Substitutions in an antibody Fv against a Bacillus ArsR-type protein

The target was an HTH arsR-type domain-containing protein from Bacillus.

Target sequence: MTNVFHMEPNEFERISEILRVLAHPVRLRIVHQLIKKKFLNVSELQQFLSMPQSTVSQHLSKLKTHKVVAYERKGLEVFYRVDNEKVKQTLKILTC

Starting Fv, numbered sequentially along each chain: VH: EVQLVESGGGLVQPGGSLRLSCAASGLISDDYWMSWVRQAPGKGLEWVSVFYDENDKKNADSVKGRFTISRDNSKNTLYLQMNSLRAEDTAVYYCARLEPFTDKEVWGQGTTVTVSS VL: DIQMTQSPSSLSASVGDRVTITCRASQSISKYLNWYQQKPGKAPKLLIYAASSLQSGVPSRFSGSGSGTDFTLTISSLQPEDFAIYYCQEFSGGSSLGTFGPGTKVDIK

Here is the predicted structure of the unmutated complex.
Amino acid sequence: MTNVFHMEPNEFERISEILRVLAHPVRLRIVHQLIKKKFLNVSELQQFLSMPQSTVSQHLSKLKTHKVVAYERKGLEVFYRVDNEKVKQTLKILTC
Amino acid sequence: EVQLVESGGGLVQPGGSLRLSCAASGLISDDYWMSWVRQAPGKGLEWVSVFYDENDKKNADSVKGRFTISRDNSKNTLYLQMNSLRAEDTAVYYCARLEPFTDKEVWGQGTTVTVSS
Amino acid sequence: DIQMTQSPSSLSASVGDRVTITCRASQSISKYLNWYQQKPGKAPKLLIYAASSLQSGVPSRFSGSGSGTDFTLTISSLQPEDFAIYYCQEFSGGSSLGTFGPGTKVDIK
């Protein structure tokens, strides 16, 4: 209740973008695995999800662009994670 | 609230074996990370082993090849099998449960392992 | 491997003092640093996760800051129950609990 009275209109635009990006079964699965495993590269996600690398990379790009996932370069590899606490709580609610 | 209770500590000679148990009052399913963390007398904390699921377990380098973490879901119990014990393994051993979605942690009270001739 | 250092190793302070403890990582760990409090004979208690997020039930006098390699735990007004050892822990590896710092002991003056 408290947050409704203190939310700016641009906050609803950002929330809408996050929900729109999450509204895809593959992206939901990617986000879920990243929360459970904390820190994965594309190879590991491909293995856990049993999907082609190109498919995983395309969806990661969308998640990254909309800042649903964060990433960090470690040597020659890029690792992804979910830092957004609201996304983590949303996935917990939806997957329990 | 989930509570964790460790047991199985004691005095053992170098080269000996012990099995630690961590009994949980709640779920320790694949939705939680289960781990062992130890603290040598007068020293800091050291991560020892973590159980993510049956296919994803990890040991610290200091215990690789000697310690094996396992979980029995029917008993809500985490185990640490410790073989080839050394004096430097002397410590209080804590069991901990981490919930990845919330970053909440629950810790046990610890069980003491003393490796001495 | 990431090495963690803490400073000071110990300090003495009076109730009501502002206390600052620092933690340094040997390489960037972004914001993935936890702070724990441990009292004698007790298990560690998580105070702060992700450098600055206060764990549920932890008093607001505790705060954390920092990113990259340098991190700070601050107790704004020290209380009698705050005399303990404080550990930082990096949590940047994803598949492990990570490395703890050596600890900072906070004693009564």
């Amino acid at each position: 209740m408290t947050n409704v009275f203190h939310m700016e209109p641009n906050e609803f635009e950002r929330i809408s973008e996050i929900l729109r990006v999450l509204a895809h079964p593959v992206r939901l699965r990617i986000v879920h695995q990243l929360i459970k495993k904390k820190f994965l590269n594309v190879s590991e996600l491909q293995q856990f999800l049993s999907m082609p690398q190109s498919t995983v990379s395309q969806h990661l790009s969308k998640l990254k662009t909309h800042k649903v996932v964060a990433y960090e370069r470690k040597g020659l590899e890029v690792f992804y994670r979910v830092d957004n606490e609201k996304v983590k709580q949303t996935l917990k609610i939806l997957t329990c | 609230e989930v509570q964790l209770v460790e047991s199985g500590g004691g005095l053992v000679q170098p080269g000996g074996s012990l099995r630690l148990s961590c009994a949980a009052s709640g779920l320790i399913s694949d939705d939680y990370w289960m781990s062992w963390v130890r603290q040598a007398p007068g020293k800091g904390l050291e991560w020892v082993s973590v159980f993510y699921d049956e296919n994803d377990k990890k040991n610290a380098d200091s215990v690789k090849g000697r310690f094996t973490i396992s979980r029995d879901n029917s008993k809500n119990t985490l185990y640490l099998q410790m073989n080839s014990l050394r004096a430097e393994d002397t410590a209080v051993y804590y069991c901990a449960r981490l919930e990845p979605f919330t970053d909440k942690e629950v810790w046990g009270q610890g069980t003491t392992v003393t490796v001495s001739s | 491997d990431i090495q963690m250092t803490q400073s000071p190793s110990s300090l003495s302070a009076s109730v009501g003092d502002r206390v600052t403890i620092t933690c340094r990582a040997s390489q960037s760990i972004s914001k993935y640093l936890n702070w724990y409090q441990q009292k004698p004979g007790k298990a560690p208690k998580l105070l702060i996760y992700a450098a600055s997020s206060l764990q549920s039930g932890v008093p607001s006098r505790f705060s954390g800051s920092g990113s990259g390699t340098d991190f700070t735990l601050t107790i704004s007004s020290l209380q009698p129950e705050d005399f303990a050892i404080y550990y930082c822990q990096e949590f940047s590896g994803g598949s492990s609990l990570g490395t703890f710092g050596p600890g900072t002991k906070v004693d009564i003056k």

All structures and binding effects here were model predictions, and experiments might show something different.

The first mutant, H:Phe101→Trp in CDR-H3, was predicted to bind far worse than the starting design (H: and L: mark the binder's heavy and light chains, and unprefixed residues belong to the target). The phenylalanine had nestled among the helical target residues His32, Ile35, Lys36, Leu91 and Lys92, where aliphatic side chains and lysine stems offered a nonpolar surface for its ring. With tryptophan, the Fv could not be placed reliably on the target. The larger indole may not have fitted, and the starting design remained the incumbent.

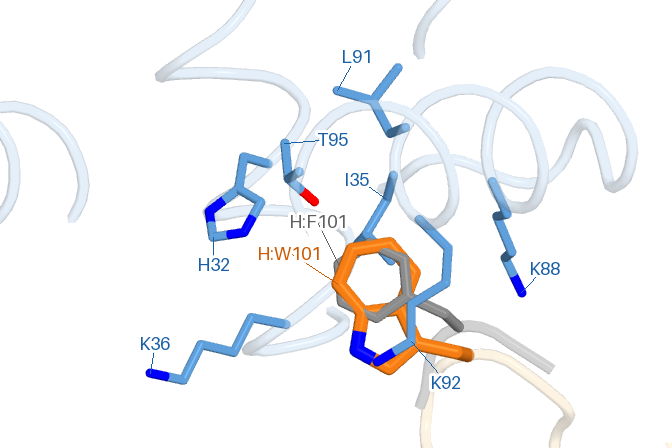
H:Phe101→Trp, with the old side chain in gray, the new one in orange, and target residues including His32, Ile35, Lys36, Leu91 and Lys92 in blue. Each close-up shows one of several predicted models, with close polar atoms joined by dashes; the description keeps to bonds found in a majority of the models.

H:Leu98→Tyr, also in CDR-H3, was predicted to be strongly beneficial. The leucine had made no consistent contact with the target, whereas the tyrosine formed a hydrogen bond with Lys38 in a target loop. Nearby, H:Pro100 gained packing against Ile35 and a backbone hydrogen bond to Lys88. Tyrosine probably supplied the reach and the polar tip that leucine lacked, and it may have helped to seat the rest of the loop. This mutant became the incumbent.

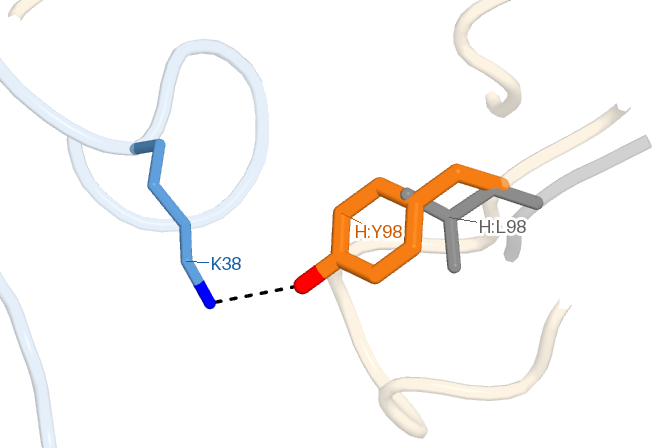
H:Leu98→Tyr, shown with target Lys38.

For H:Thr102→Val, the predicted effect was negative. The threonine had rested against Lys92, which the valine only grazed. H:Pro100 also lost its packing with Ile35, although L:Tyr32 picked up a contact with Phe39. Valine has nearly the shape of threonine, with a methyl in place of the hydroxyl, so the result suggested that polarity mattered in this part of CDR-H3, even without an identified hydrogen bond to the target. Threonine was retained.

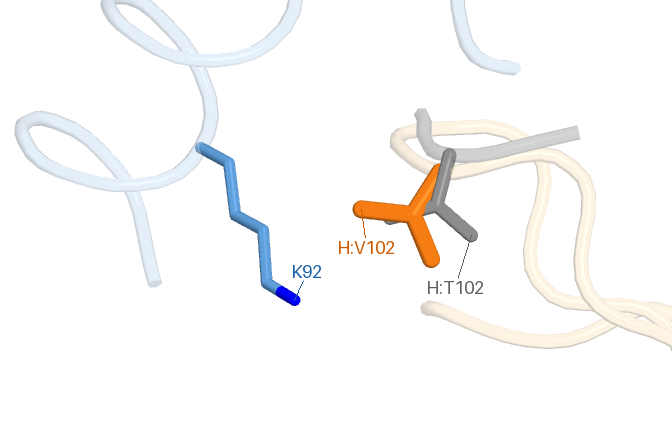
H:Thr102→Val, shown with target Lys92.

The neighboring substitution H:Asp103→Asn was predicted to be very harmful. The aspartate had formed salt bridges with Lys38 and Lys88 while lying close to the like-charged Glu85. Asparagine removed that repulsion and hydrogen-bonded to Glu85 and Lys88, but it gave up the salt bridges. The bond from H:Tyr98 to Lys38 and the packing of H:Pro100 against Lys36 also disappeared, while the backbone of L:Gly93 gained a bond to Lys38. Attraction to the lysines apparently outweighed the cost of an acidic neighbor, and the aspartate stayed.

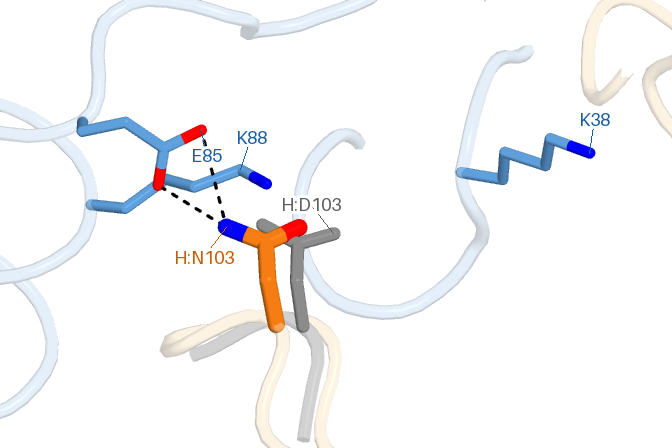
H:Asp103→Asn, shown with target Lys38, Glu85 and Lys88.

In CDR-L1, L:Lys31→Asn gave a mutant that was predicted to bind much worse than the incumbent. The lysine had lain against Asp83, and the shorter, neutral asparagine found no lasting partner. The adjacent L:Tyr32 lost both its hydrogen bond and its packing with Asp83, and H:Pro100 came away from Ile35. A long, positive side chain probably helped to hold CDR-L1 against this acidic loop residue. The substitution was discarded.

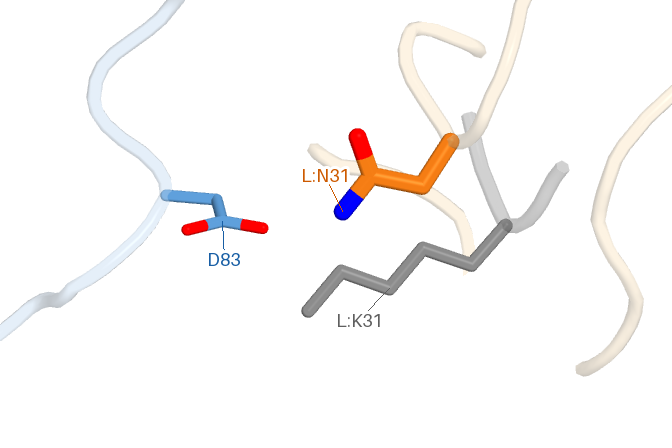
L:Lys31→Asn, shown with target Asp83.

L:Gly94→Leu in CDR-L3 was predicted to be neutral. The glycine had made glancing contact with Lys37 and Phe39, and the leucine merely brushed Phe39, while the backbone hydrogen bond from L:Ser92 to Lys74 was lost. A hydrophobic side chain generally helps when it becomes buried, and this one seemed to bury little. The incumbent kept its glycine.

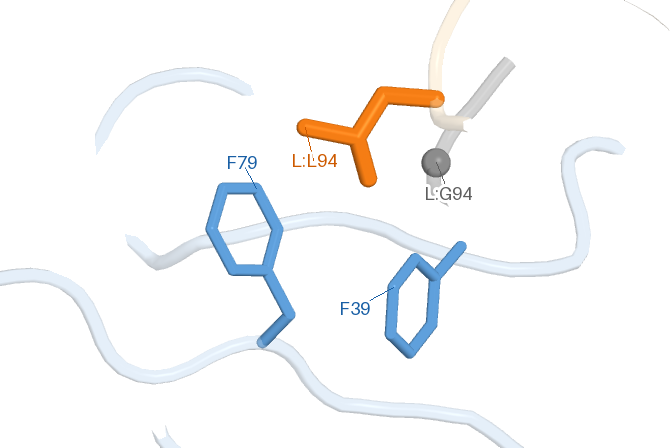
L:Gly94→Leu, shown with target Phe39 and Phe79.

A strongly deleterious effect was predicted for H:Pro100→Asp. The proline had packed against Ile35 and Lys36, with its backbone hydrogen-bonded to Lys88. The mutant yielded no trustworthy arrangement of the complex, so its contacts could not be read. Aspartate may have loosened CDR-H3 or put a charge against the nonpolar Ile35, despite the lysines nearby. The incumbent was unchanged.

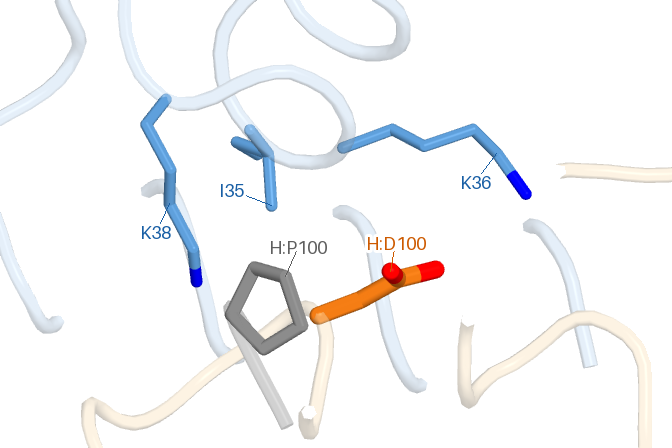
H:Pro100→Asp, shown with target Ile35, Lys36 and Lys38.

The mutant H:Asp103→Tyr was predicted to bind far worse. It replaced the carboxylate that had bridged Lys38 and Lys88 with a bulky neutral ring, and no dependable binding geometry emerged. Crowding may have contributed, but the much smaller asparagine had also fared badly, which made the missing negative charge the simplest explanation for both results. Aspartate was again retained.

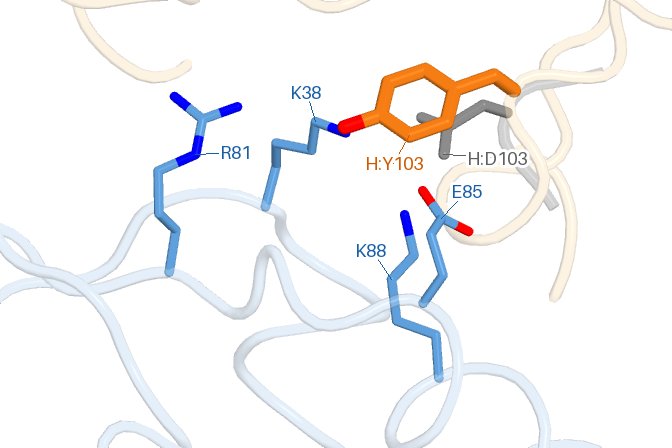
H:Asp103→Tyr, with the mutant laid onto the earlier design's pose and target Lys38, Arg81, Glu85 and Lys88 drawn.

In CDR-H1, H:Trp33→Tyr was predicted to be highly deleterious. The tryptophan had hydrogen-bonded to the backbone of Lys36 and lain against Lys37 and Lys38. Tyrosine kept only a marginal contact with Lys36, and the Fv shifted on the target. In the new position H:Tyr52 met Lys37, L:Ser28 bonded to Glu72, and the backbone of H:Pro100 bonded to Lys38 instead of Lys88. However, H:Asp53 lost its salt bridge with Lys37, and H:Phe101 left Lys36. The indole seemed to combine a broad face with a well-placed donor in a way that a phenol could not, and it was kept.

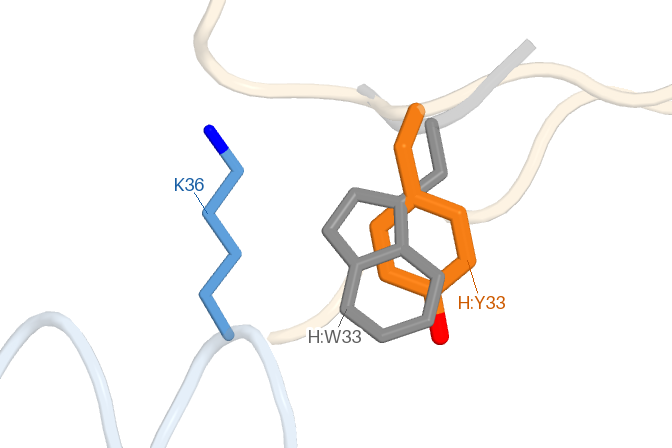
H:Trp33→Tyr, with the old binder laid onto the new pose and target Lys36 drawn.

The predicted effect of H:Asp56→Phe in CDR-H2 was strongly negative. A salt bridge with Lys37 gave way to packing against Lys37, Leu40, Glu44 and Phe48. Backbone hydrogen bonds also appeared from H:Asp30 to Lys36 and from H:Phe101 to Gln89, and H:Tyr52 settled against Lys37. On the other side of the balance, H:Pro100 lost Ile35 and L:Lys31 lost Asp83. The new contacts apparently could not repay the loss of the charge pair and the disturbance elsewhere, a reminder that a busier interface need not be a better one. The mutant was set aside.

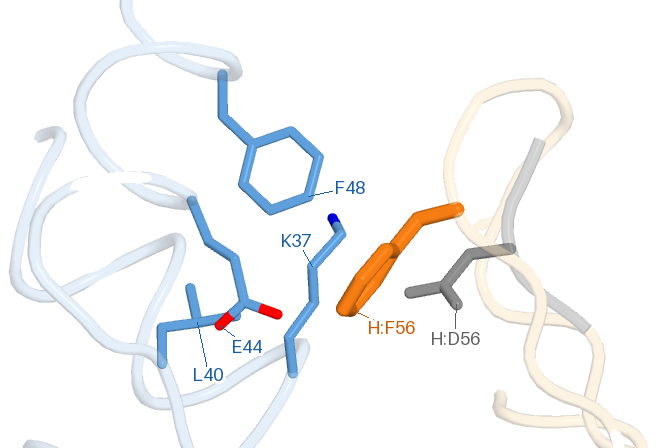
H:Asp56→Phe, shown with target Lys37, Leu40, Glu44 and Phe48.

H:Asp31→Asn in CDR-H1 was predicted to be helpful. The aspartate had only skimmed Lys36, and the asparagine lightly touched both Lys36 and the terminal Cys96. In addition, H:Phe101 gained packing against Cys96. Since the aspartate had formed no salt bridge, its charge may have been dispensable, and a neutral amide may have let the end of the target approach more closely. This mutant became the incumbent, now carrying H:Leu98→Tyr/H:Asp31→Asn.

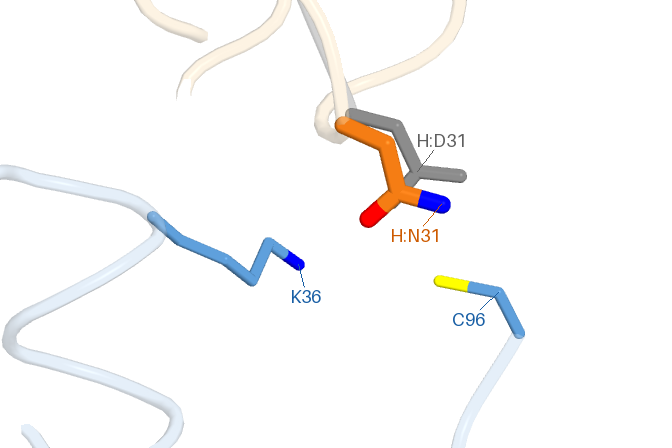
H:Asp31→Asn, shown with target Lys36 and Cys96.

With H:Asp56→Leu, the Fv was predicted to bind much worse. The salt bridge to Lys37 vanished, and leucine made no stable contact in its place. Because no other contacts changed, this was a cleaner comparison than phenylalanine had provided. Both hydrophobic replacements pointed to the value of a carboxylate facing Lys37, and H:Asp56 was preserved.

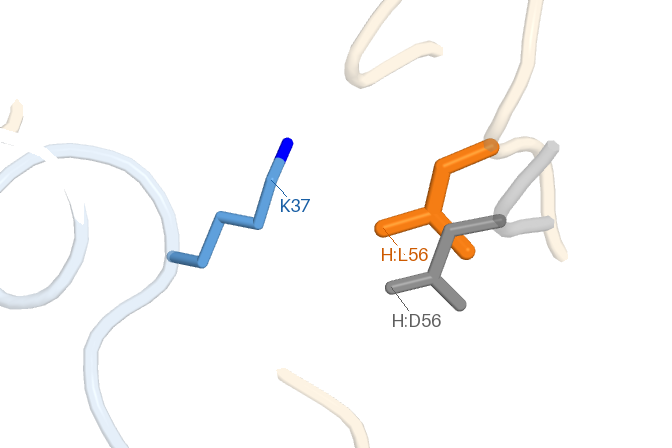
H:Asp56→Leu, shown with target Lys37.

In the same loop, H:Asp53→Asn was predicted to be harmful. This aspartate had also formed a salt bridge with Lys37, whereas the asparagine did not engage the target consistently. The two side chains are close in size, so charge was the likely difference. The same chemical exchange had been favorable at H:Asp31, where there had been no salt bridge to lose. Here it was not adopted.

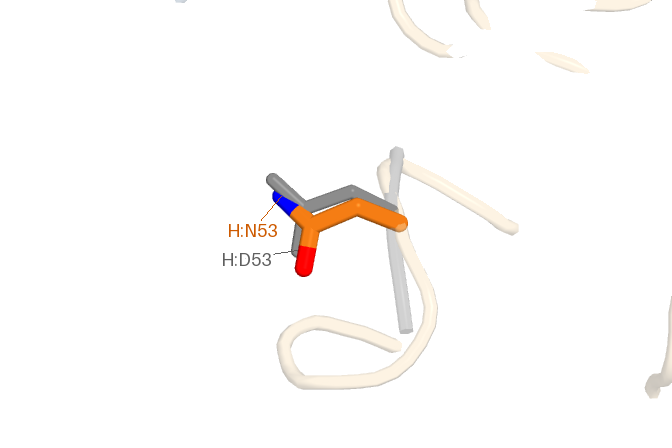
H:Asp53→Asn, with the old binder laid onto the new pose and no target residue near enough to be drawn.

The framework substitution L:Tyr49→Asn had a negative predicted effect. The tyrosine had made only slight contact with Glu85, and the asparagine made no regular contact at all. So small a change did not fully explain the result, although the ring may also have supported the neighboring binding loops. The tyrosine remained.

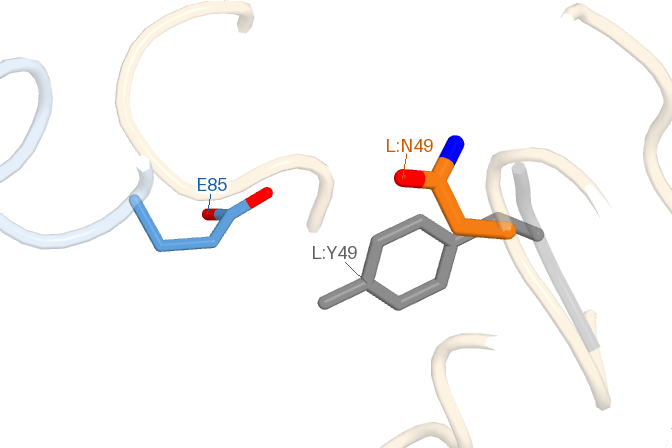
L:Tyr49→Asn, shown with target Glu85.

H:Asp30→Leu in CDR-H1 was predicted to be strongly deleterious. The aspartate had been only at the fringe of Lys36, and the leucine had no persistent target partner. The larger changes lay elsewhere, as H:Phe101 lost its packing with Lys36 and Cys96, and L:Tyr32 lost its hydrogen bond to Asp83. The aspartate may have acted indirectly, through loop shape or longer-range attraction to the target's lysines. It stayed in the incumbent.

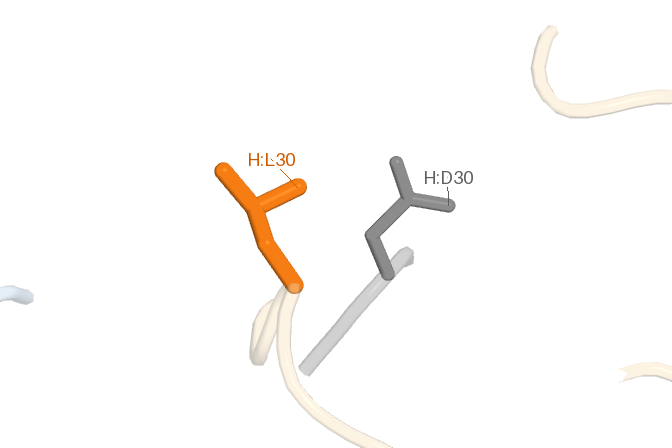
H:Asp30→Leu, with the old binder laid onto the new pose and no target residue close enough to appear.

The mutant H:Pro100→Trp was predicted to bind worse. Tryptophan preserved the packing with Ile35 and Lys36 and added His32, but its backbone bonded to Lys38 instead of Lys88. Meanwhile H:Phe101 lost His32 and Lys36, and H:Asp53 switched its salt bridge from Lys37 to Lys36. H:Tyr52 gained contact with Lys37, and L:Gln27 bonded to Lys74. The indole seemed to compete with H:Phe101 for the same surface. Together with the aspartate result, this suggested that the compact, nonpolar proline suited the site, and it was retained.

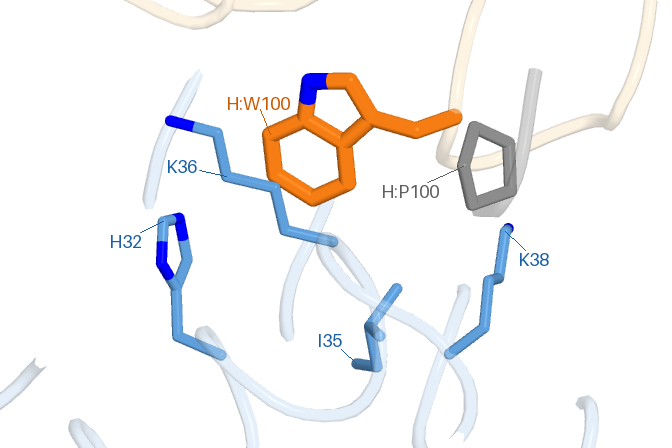
H:Pro100→Trp, shown with target His32, Ile35, Lys36 and Lys38.

In CDR-L1, L:Ser28→Asn was predicted to be harmless but of no benefit. Serine and asparagine each made only a passing contact with Glu72, as might be expected of small polar residues at the rim of an interface. H:Thr102 lost its packing against Lys92 without an evident penalty, which suggested that this contact alone had not accounted for the earlier valine result. The substitution was not carried forward.

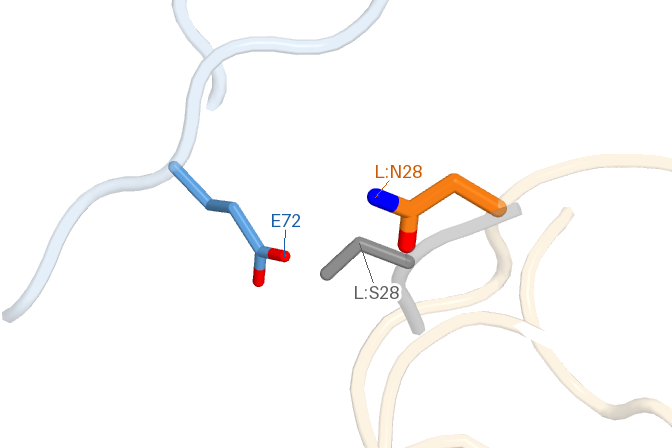
L:Ser28→Asn, shown with target Glu72.

For H:Tyr52→Gln in CDR-H2, the predicted effect was positive. The tyrosine had had no sustained contact with the target, and the glutamine just reached Lys37. That light touch was too little to explain the gain. Possibly a slimmer, flexible polar side chain better accommodated Lys37 beside its partners H:Asp53 and H:Asp56. This mutant became the incumbent.

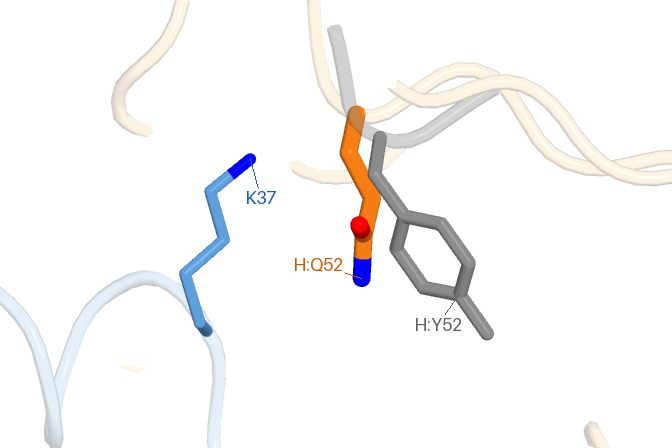
H:Tyr52→Gln, shown with target Lys37.

The best design overall was therefore H:Asp31→Asn/H:Tyr52→Gln/H:Leu98→Tyr, with an unchanged light chain. It was predicted to bind far better than the starting Fv, and its interface was modelled with confidence.

Final Fv: VH: EVQLVESGGGLVQPGGSLRLSCAASGLISDNYWMSWVRQAPGKGLEWVSVFQDENDKKNADSVKGRFTISRDNSKNTLYLQMNSLRAEDTAVYYCARYEPFTDKEVWGQGTTVTVSS VL: DIQMTQSPSSLSASVGDRVTITCRASQSISKYLNWYQQKPGKAPKLLIYAASSLQSGVPSRFSGSGSGTDFTLTISSLQPEDFAIYYCQEFSGGSSLGTFGPGTKVDIK

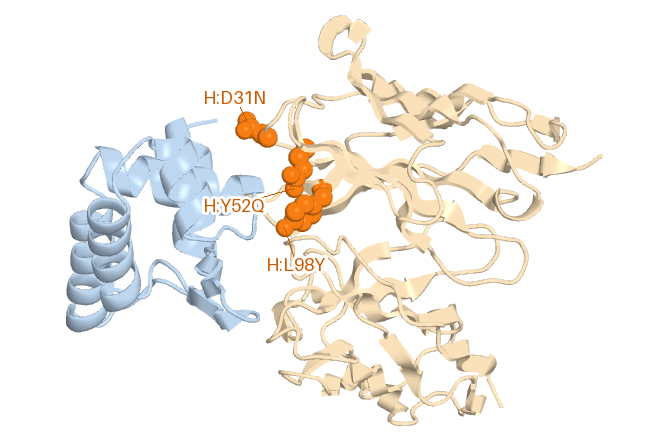
The whole final complex, with the target in pale blue, the binder in pale orange, and side chains that differ from the start as orange spheres.

Taken together, the predictions favored a binder that met this target's lysines with well-placed carboxylates. H:Asp53 and H:Asp56 paired with Lys37, and H:Asp103 paired with Lys38 and Lys88. H:Glu99 paired with Lys92, although it was never varied. Around these charges, the favored side chains were tryptophan at H:33, bonding to the backbone of Lys36, and tyrosine at H:98, reaching Lys38. Proline at H:100 and phenylalanine at H:101 covered the helical surface around Ile35, with threonine preferred to valine beside them at H:102.

On the light chain, the favored design held Asp83 through a salt bridge from L:Lys31 and a hydrogen bond from L:Tyr32, while L:Tyr49 hydrogen-bonded to Glu85. At the heavy-chain margins, the predictions preferred neutral amides at H:31 and H:52, and aspartate over leucine at H:30. They were indifferent to the substitutions tried at L:28 and L:94. They disfavored neutralizing a salt bridge or trading it for hydrophobic contact, shortening L:Lys31 or L:Tyr49, exchanging H:Trp33 for a smaller ring, and introducing an acid at H:100 or a bulky tryptophan at H:100 or H:101.